Nanobody mutations at an N-acetyltransferase surface

Target, an Asticcacaulis N-acetyltransferase (possibly one domain of it): MATAVIDNTAESRFELSVEGETAYADYHVIGDTLYIDYVYAPDALRGTGAAGKLMQGLVDTVSDRPQKIVPICGYAAAWLKRHRL

Starting nanobody: QVQLQESGGGLVQPGGSLRLSCAASGSTSSIRNIGWYRQVPGKERELVATIMKDGDTFFADSARGRFTISRGNAKNTVYLQMNNLKPEDTAVYYCWSLSRTSGSTQTWGQGTQVTVSS

In silico complex, binder last:
């Protein structure tokens, strides 16, 4: 069972856990801008689409806020571009 | 603890160039990202460019194609080469770093003024 993407503000990262494995999107915030610094998925989640689910959950969560997303991380930038976000 | 010291700001004519330097000291091994933000009075700081630990770079749209970012040989100094400067580039430029241990820690330099004026 995959859990929902959560915003772990204490660690400044979005998280997605799948069967004991956790993918992360590290961020930092300046003003109204959320900068995506790094996206990580453990090898056990490779090929499962976990990083993409994480990015979608992040975008969904931030879309409810008056925040802009800036993808510093190359994976995040490519993902957002492919999804016309 | 990371400390950042900027240098290289100044007055330049439109179309000119400046090279900003940022020297990092302290717990520099924990730095994941280092780069530059700028601020015009009354506005929030905005990203200009960053360079990651692995060497990947990122540029804001306003900087892309005109600015480059690089590390010095010792890897504790980061340079921003700014070419074809415009009056709209006038701002205080801050070196910034992001360290990641347990959560994210941001560090800011004191700022260096860049003024582009005829």
């Amino acid at each position: 069972m995959a859990t929902a993407v959560i915003d772990n503000t204490a660690e400044s990262r979005f998280e997605l856990s799948v069967e004991g494995e956790t993918a992360y999107a590290d961020y930092h915030v300046i003003g109204d801008t959320l900068y995506i610094d790094y996206v990580y998925a453990p090898d056990a989640l490779r090929g499962t689409g976990a990083a993409g689910k994480l990015m979608q959950g992040l975008v969904d969560t931030v879309s409810d806020r008056p925040q802009k997303i800036v993808p510093i991380c190359g994976y995040a930038a490519a993902w957002l571009k492919r999804h016309r976000l | 603890q990371v400390q950042l010291q900027e240098s290289g700001g100044g007055l330049v004519q439109p179309g000119g160039s400046l090279r900003l330097s940022c020297a990092a000291s302290g717990s520099t091994s924990s730095i994941r990202n280092i780069g530059w933000y700028r601020q015009v009075p009354g506005k929030e700081r905005e990203l200009v460019a960053t360079i990651m630990k692995d060497g990947d770079t990122f540029f804001a749209d306003s900087a892309r194609g005109r600015f480059t970012i690089s590390r010095g040989n010792a890897k504790n100094t980061v340079y921003l080469q700014m070419n074809n400067l415009k009056p709209e580039d006038t701002a205080v430029y801050y070196c910034w770093s992001l360290s990641r241990t347990s959560g994210s820690t941001q560090t800011w330099g004191q700022g260096t003024q860049v003024t582009v004026s005829s």

The site is mainly strand surface, including target S12, D26 to I30, Y35, D37 and Y38, with loop residues such as E11 and I72 around it. Numbering runs sequentially along each chain, without an antibody scheme. The structures and binding effects here are a model's presumably reasonable estimates, and none is measured. Each variant is made from and compared with the incumbent, the best design so far.

1. Q: Binder R100, in CDR3, packs against and salt-bridges target D26, hydrogen-bonds to the E11 and S12 backbone, and lies near the like charge of R13. What does R100L do? A: It is predicted to diminish binding. Leucine only grazes D26, while binder L98 loses target H28 and binder Q106 loses its bond to target V29. Arginine's polar contacts probably outweigh any repulsion.

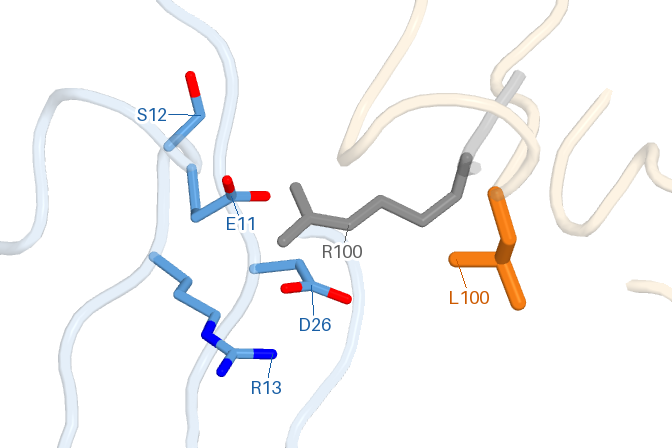
R100L with target E11, S12, R13 and D26; close-ups show the old side chain gray, the new one orange and target residues blue. Only one of the repeated predictions is pictured each time, with dashes for its possible hydrogen bonds; only those that persist from model to model count as bonds in the text.

2. Q: Binder M52, in CDR2, rests against target I72. How does M52F compare? A: The two are about level by the score, and the incumbent stays. Phenylalanine also meets I72, suggesting that either nonpolar group serves. Binder E44 gains a hydrogen bond to target T33, while binder F58 loses target V70.

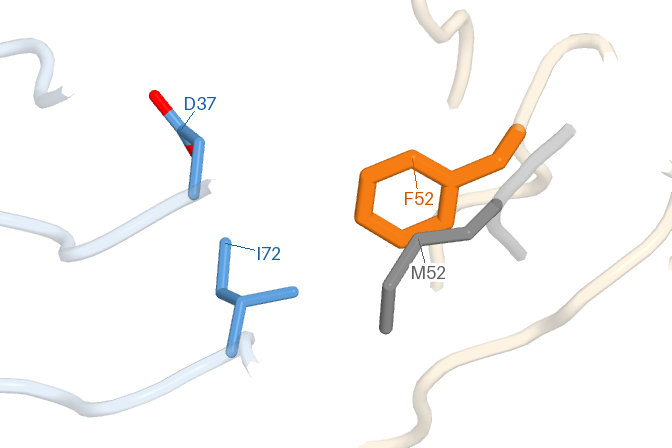
M52F with target D37 and I72.

3. Q: Binder F58, also in CDR2, covers target V70 and I72. What follows from F58L? A: The calculation disfavors it. Leucine merely brushes target P71, and the pose shifts. New packing appears elsewhere, but binder R32 loses its salt bridge to target D26, and binder L98 and R100 also lose contacts. The rearrangement may be the cost.

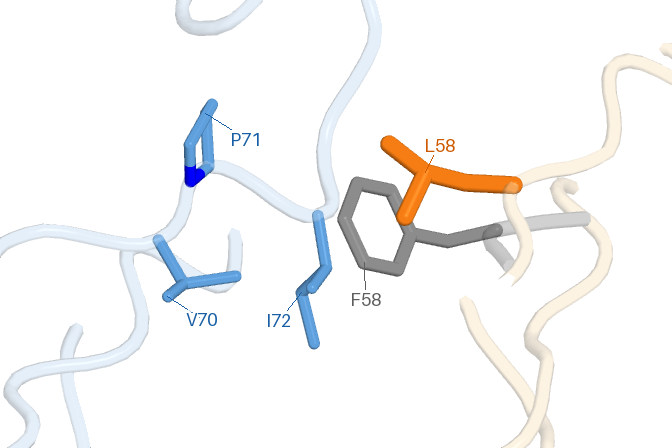
F58L with target V70, P71 and I72.

4. Q: Binder W96, in CDR3, lies against target H28. What is expected of W96T? A: It is expected to be a weaker binder. Threonine makes no lasting contact, binder L98 also leaves H28, and binder R100 loses its E11 hydrogen bond and D26 salt bridge. Threonine is probably too short to replace the broad ring.

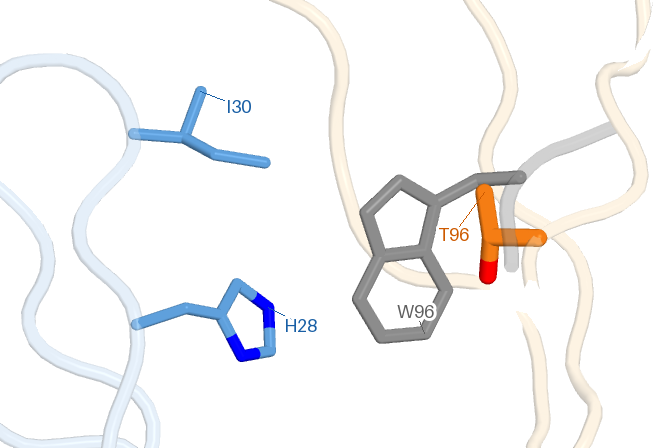
W96T with target H28 and I30.

5. Q: Binder N33, in CDR1, skims target D37 and I72, while binder F58 covers V70 and I72. How does N33I+F58Y fare? A: The pair is predicted to boost binding and becomes the incumbent. I33 packs against D37, and Y58 keeps phenylalanine's partners. A closer fit at D37 may help, but neither mutation can be credited alone.

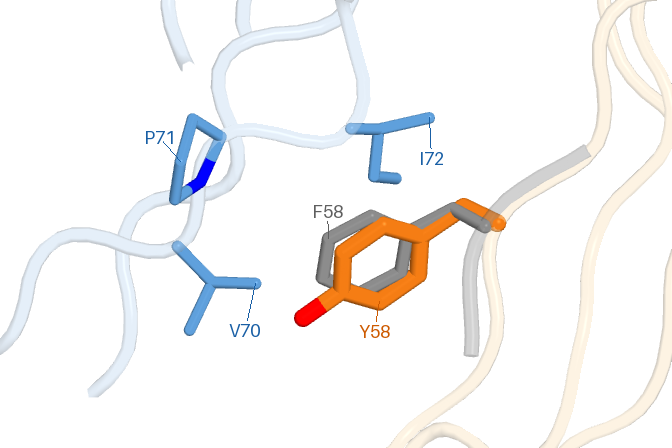
F58Y with target V70, P71 and I72.

6. Q: Binder M52 now only grazes target D37 and Y38, and binder Y58 contacts V70 and I72. What about M52L+Y58L? A: This variant is inferior by the score. L52 hardly reaches I72, while L58 keeps I72 but loses V70. Leucine at 58 has now appeared in two disfavored variants, though here the mutation at 52 could be responsible.

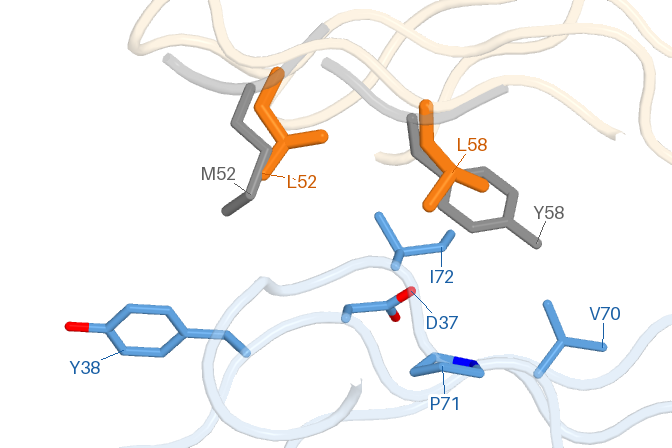
M52L+Y58L with target D37, Y38, V70, P71 and I72.

7. Q: Binder Q106, in CDR3, leans on target H28. How does the model judge Q106Y? A: It is less likely to bind, by the model. Tyrosine still packs against H28, so the contacts leave the decline unexplained.

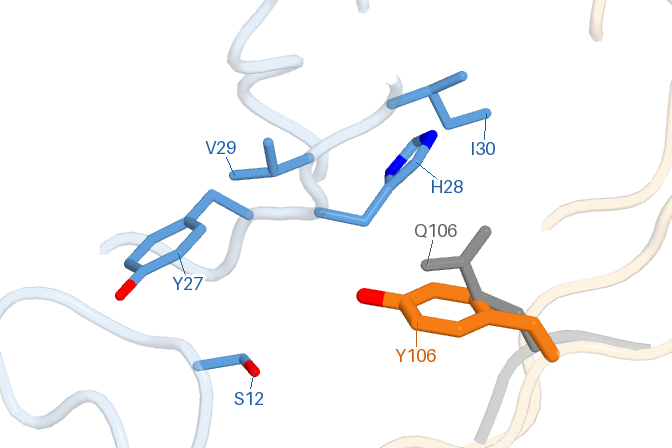
Q106Y with target S12, Y27, H28, V29 and I30.

8. Q: Binder S104, in CDR3, lightly touches target E11 and S12. What does S104G do? A: Predicted binding diminishes. Glycine has no stable contact, and binder R100 loses its hydrogen bond to the E11 backbone. Removing the side chain may loosen the loop.

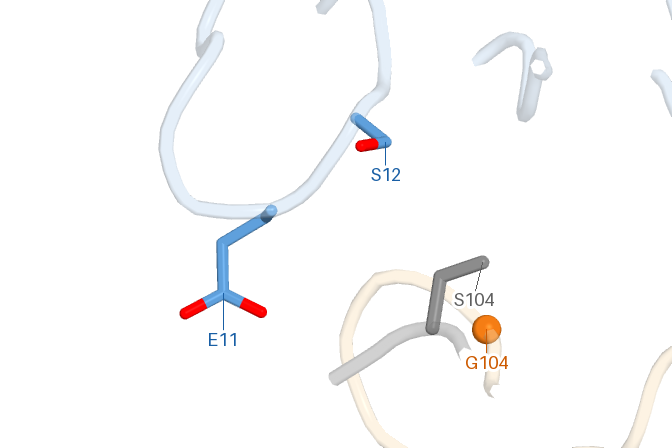
S104G with target E11 and S12.

9. Q: Binder L98, in CDR3, sits against target H28 and D37. How does L98Y compare? A: It is disfavored by the calculation. Tyrosine hydrogen-bonds to target D26 and packs against D26 and D37, but gives up H28. The new bond apparently cannot make up for that loss.

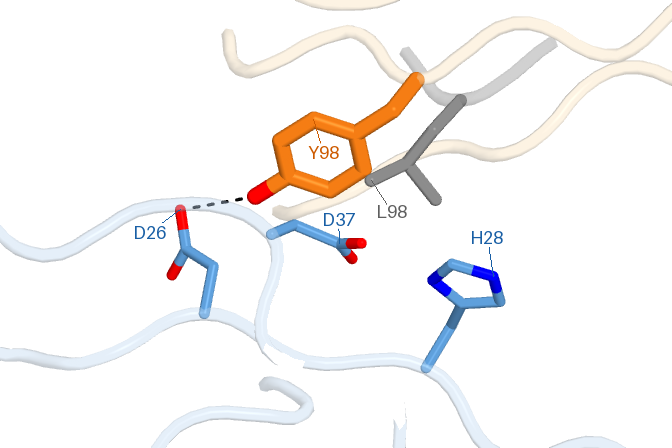
L98Y with target D26, H28 and D37.

10. Q: Binder S104 remains at the fringe of target E11 and S12. What follows from S104R? A: A weaker binder is expected. Arginine packs against target S12 and D26 and salt-bridges D26 and D37, but binder R100 loses its E11 bond and its packing on D26. The two arginines may compete for the same acidic patch.

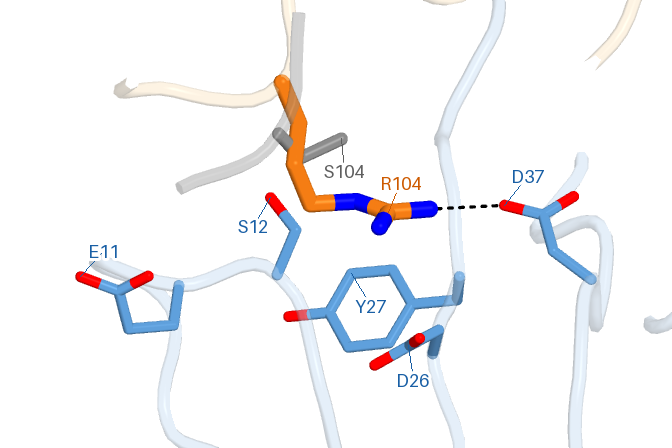
S104R with target E11, S12, D26, Y27 and D37.

11. Q: Binder W96 still contacts target H28. How does W96T fare now that I33 and Y58 are present? A: It is again inferior by the score. Threonine finds no steady partner, and no other contacts are lost this time, pointing to tryptophan's own packing as the likely benefit.

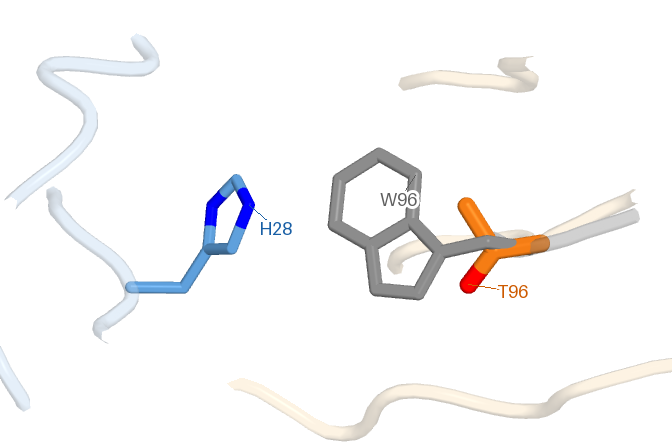
W96T with target H28.

12. Q: With binder L98 against target H28 and D37, what does L98V do? A: The model rates it less likely to bind. Valine only skims both residues. It is nonpolar like leucine but one carbon shorter, so reach probably matters.

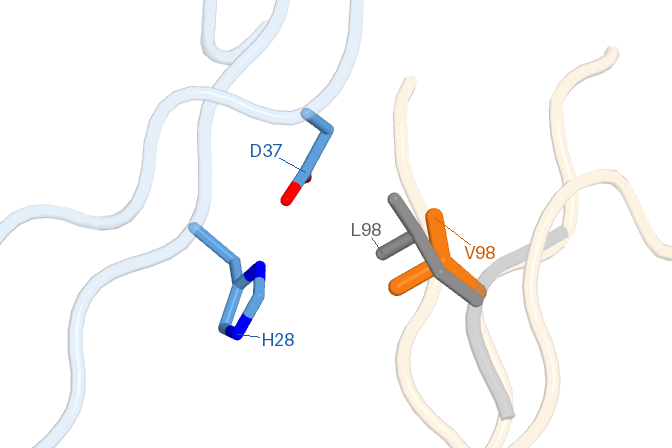
L98V with target H28 and D37.

13. Q: Binder L98 has those same partners, target H28 and D37. What about L98H? A: The calculation disfavors this variant. Histidine packs against target D26 and D37, and binder R100 stops packing on D26. Every replacement tried at 98 weakens or loses the H28 contact, a plausible common cause.

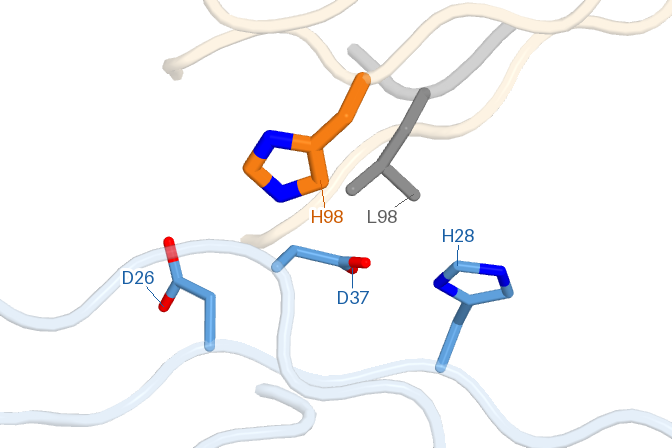
L98H with target D26, H28 and D37.

14. Q: Binder R100 holds target D26 and the E11 backbone, close to positively charged R13. What is predicted for R100D? A: Binding is predicted to diminish. Aspartate makes no lasting contact, although binder E44 picks up target G31. A short acid cannot reproduce arginine's bonds and may be repelled by D26.

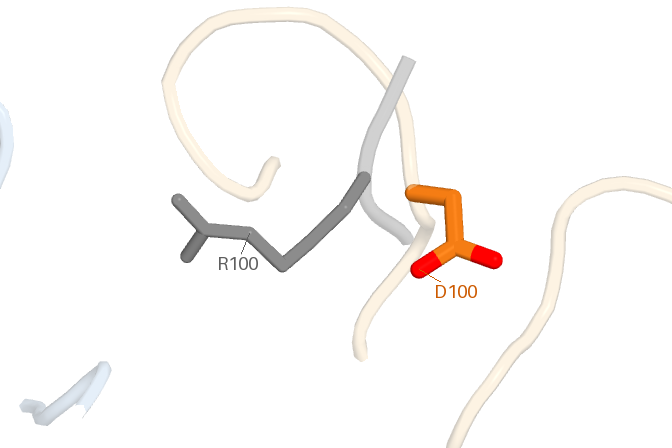
R100D, with the old binder laid onto the new pose and no target residue near enough to draw.

15. Q: Binder Y58 lies across target V70 and I72. How does Y58A compare? A: It is superior by the score and becomes the incumbent, retaining I33. Alanine keeps only I72, binder E44 gains target G31, and binder R100 is no longer close to target R13. A small side chain may let the binder settle better, but the contacts do not clearly explain why alanine is favored when leucine is not.

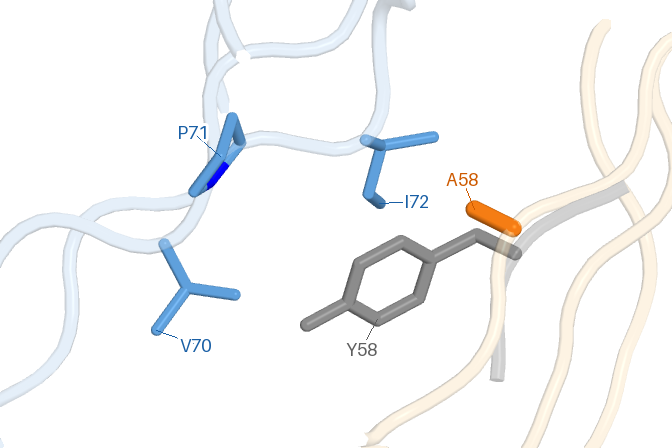
Y58A with target V70, P71 and I72.

16. Q: Binder R32, in CDR1, salt-bridges target D26, and the backbone of binder G103, in CDR3, hydrogen-bonds to target E11. What does R32K+G103H do? A: It is expected to be a weaker binder. Lysine holds no steady contact despite keeping the charge, and histidine only brushes target A10 and E11. Either lost interaction could be responsible.

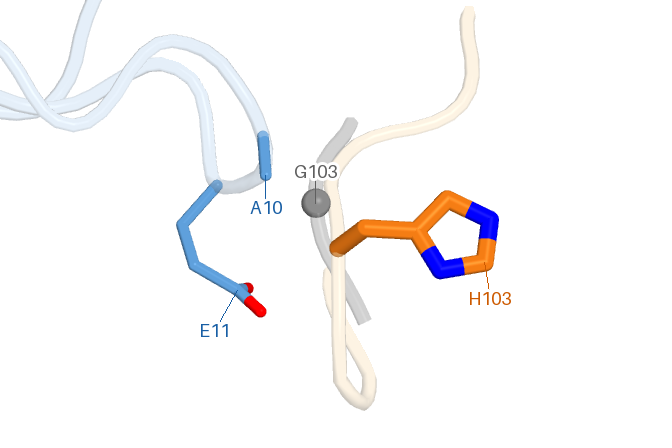
G103H with target A10 and E11.

17. Q: Binder G103 makes that backbone bond to target E11. How does G103K fare alone? A: It is less likely to bind, by the model. Lysine just grazes E11 despite their opposite charges. Both replacements lose the bond, suggesting that it needs a backbone shape that glycine adopts more easily.

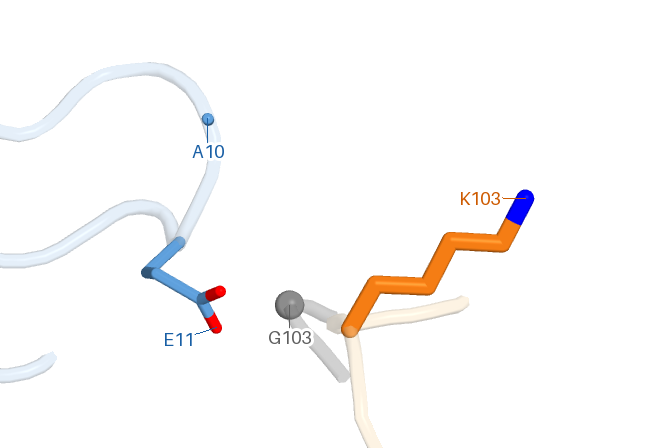
G103K with target A10 and E11.

18. Q: Binder S104 now skims target S12 and Y27. What follows from S104I? A: It is favored by the calculation and becomes the incumbent. Isoleucine packs against target S12 and H28. It probably adds nonpolar surface that glycine lacks, without crowding binder R100 as arginine seems to.

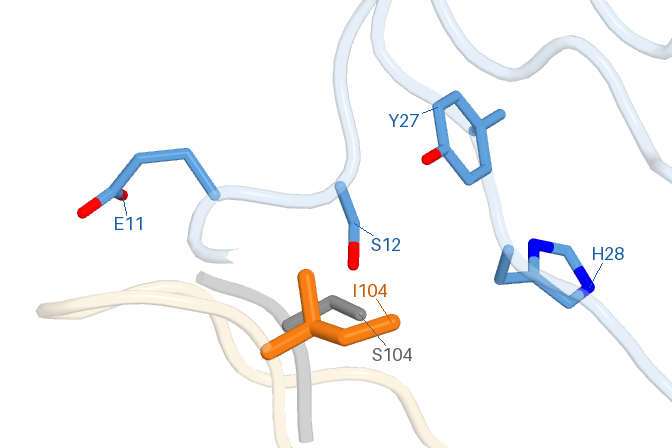
S104I with target E11, S12, Y27 and H28.

The best design overall carries N33I+F58A+S104I. It is far superior to the start by the score, and its predicted interface is confident.

Final nanobody: QVQLQESGGGLVQPGGSLRLSCAASGSTSSIRIIGWYRQVPGKERELVATIMKDGDTAFADSARGRFTISRGNAKNTVYLQMNNLKPEDTAVYYCWSLSRTSGITQTWGQGTQVTVSS

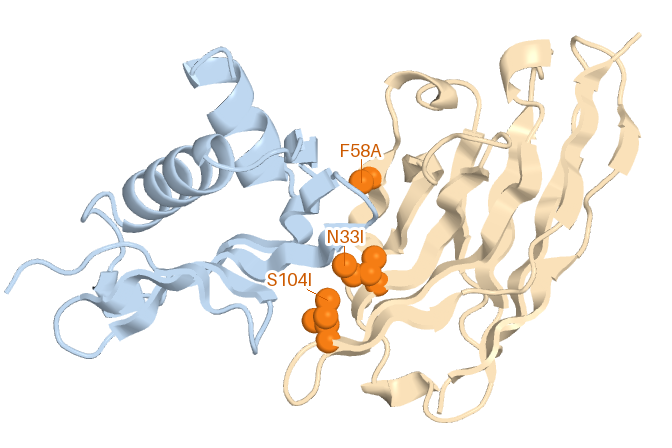
The whole final complex, with the target pale blue, the binder pale orange and side chains that differ from the start as orange spheres.

The predictions favor surrounding target H28 with binder W96, L98, I104 and Q106: a broad ring, two sizeable aliphatic side chains and a glutamine that also bonds to the V29 backbone. Target D26 suits arginines at binder 32 and 100, with R100 also bonding to the backbone of E11, S12 and Y27. Glycine at binder 103 preserves another bond to E11.

Alanine at binder 58 is enough against target I72, and binder 52 tolerates methionine or phenylalanine. Binder I33 meets target D37, though it is never tested alone. Framework Y37, L47 and W108 cover target I30 and Y35, with Y37 also hydrogen-bonding to H28, but none is varied.

The predictions argue against shortening binder 96 or 98, placing rings at 98 or 106, and using leucine at 58. They also disfavor losing the arginine at 100, adding bulk at 103, and putting glycine or arginine at 104. Here, new polar bonds are not predicted to help when they displace existing contacts around target H28 and D26.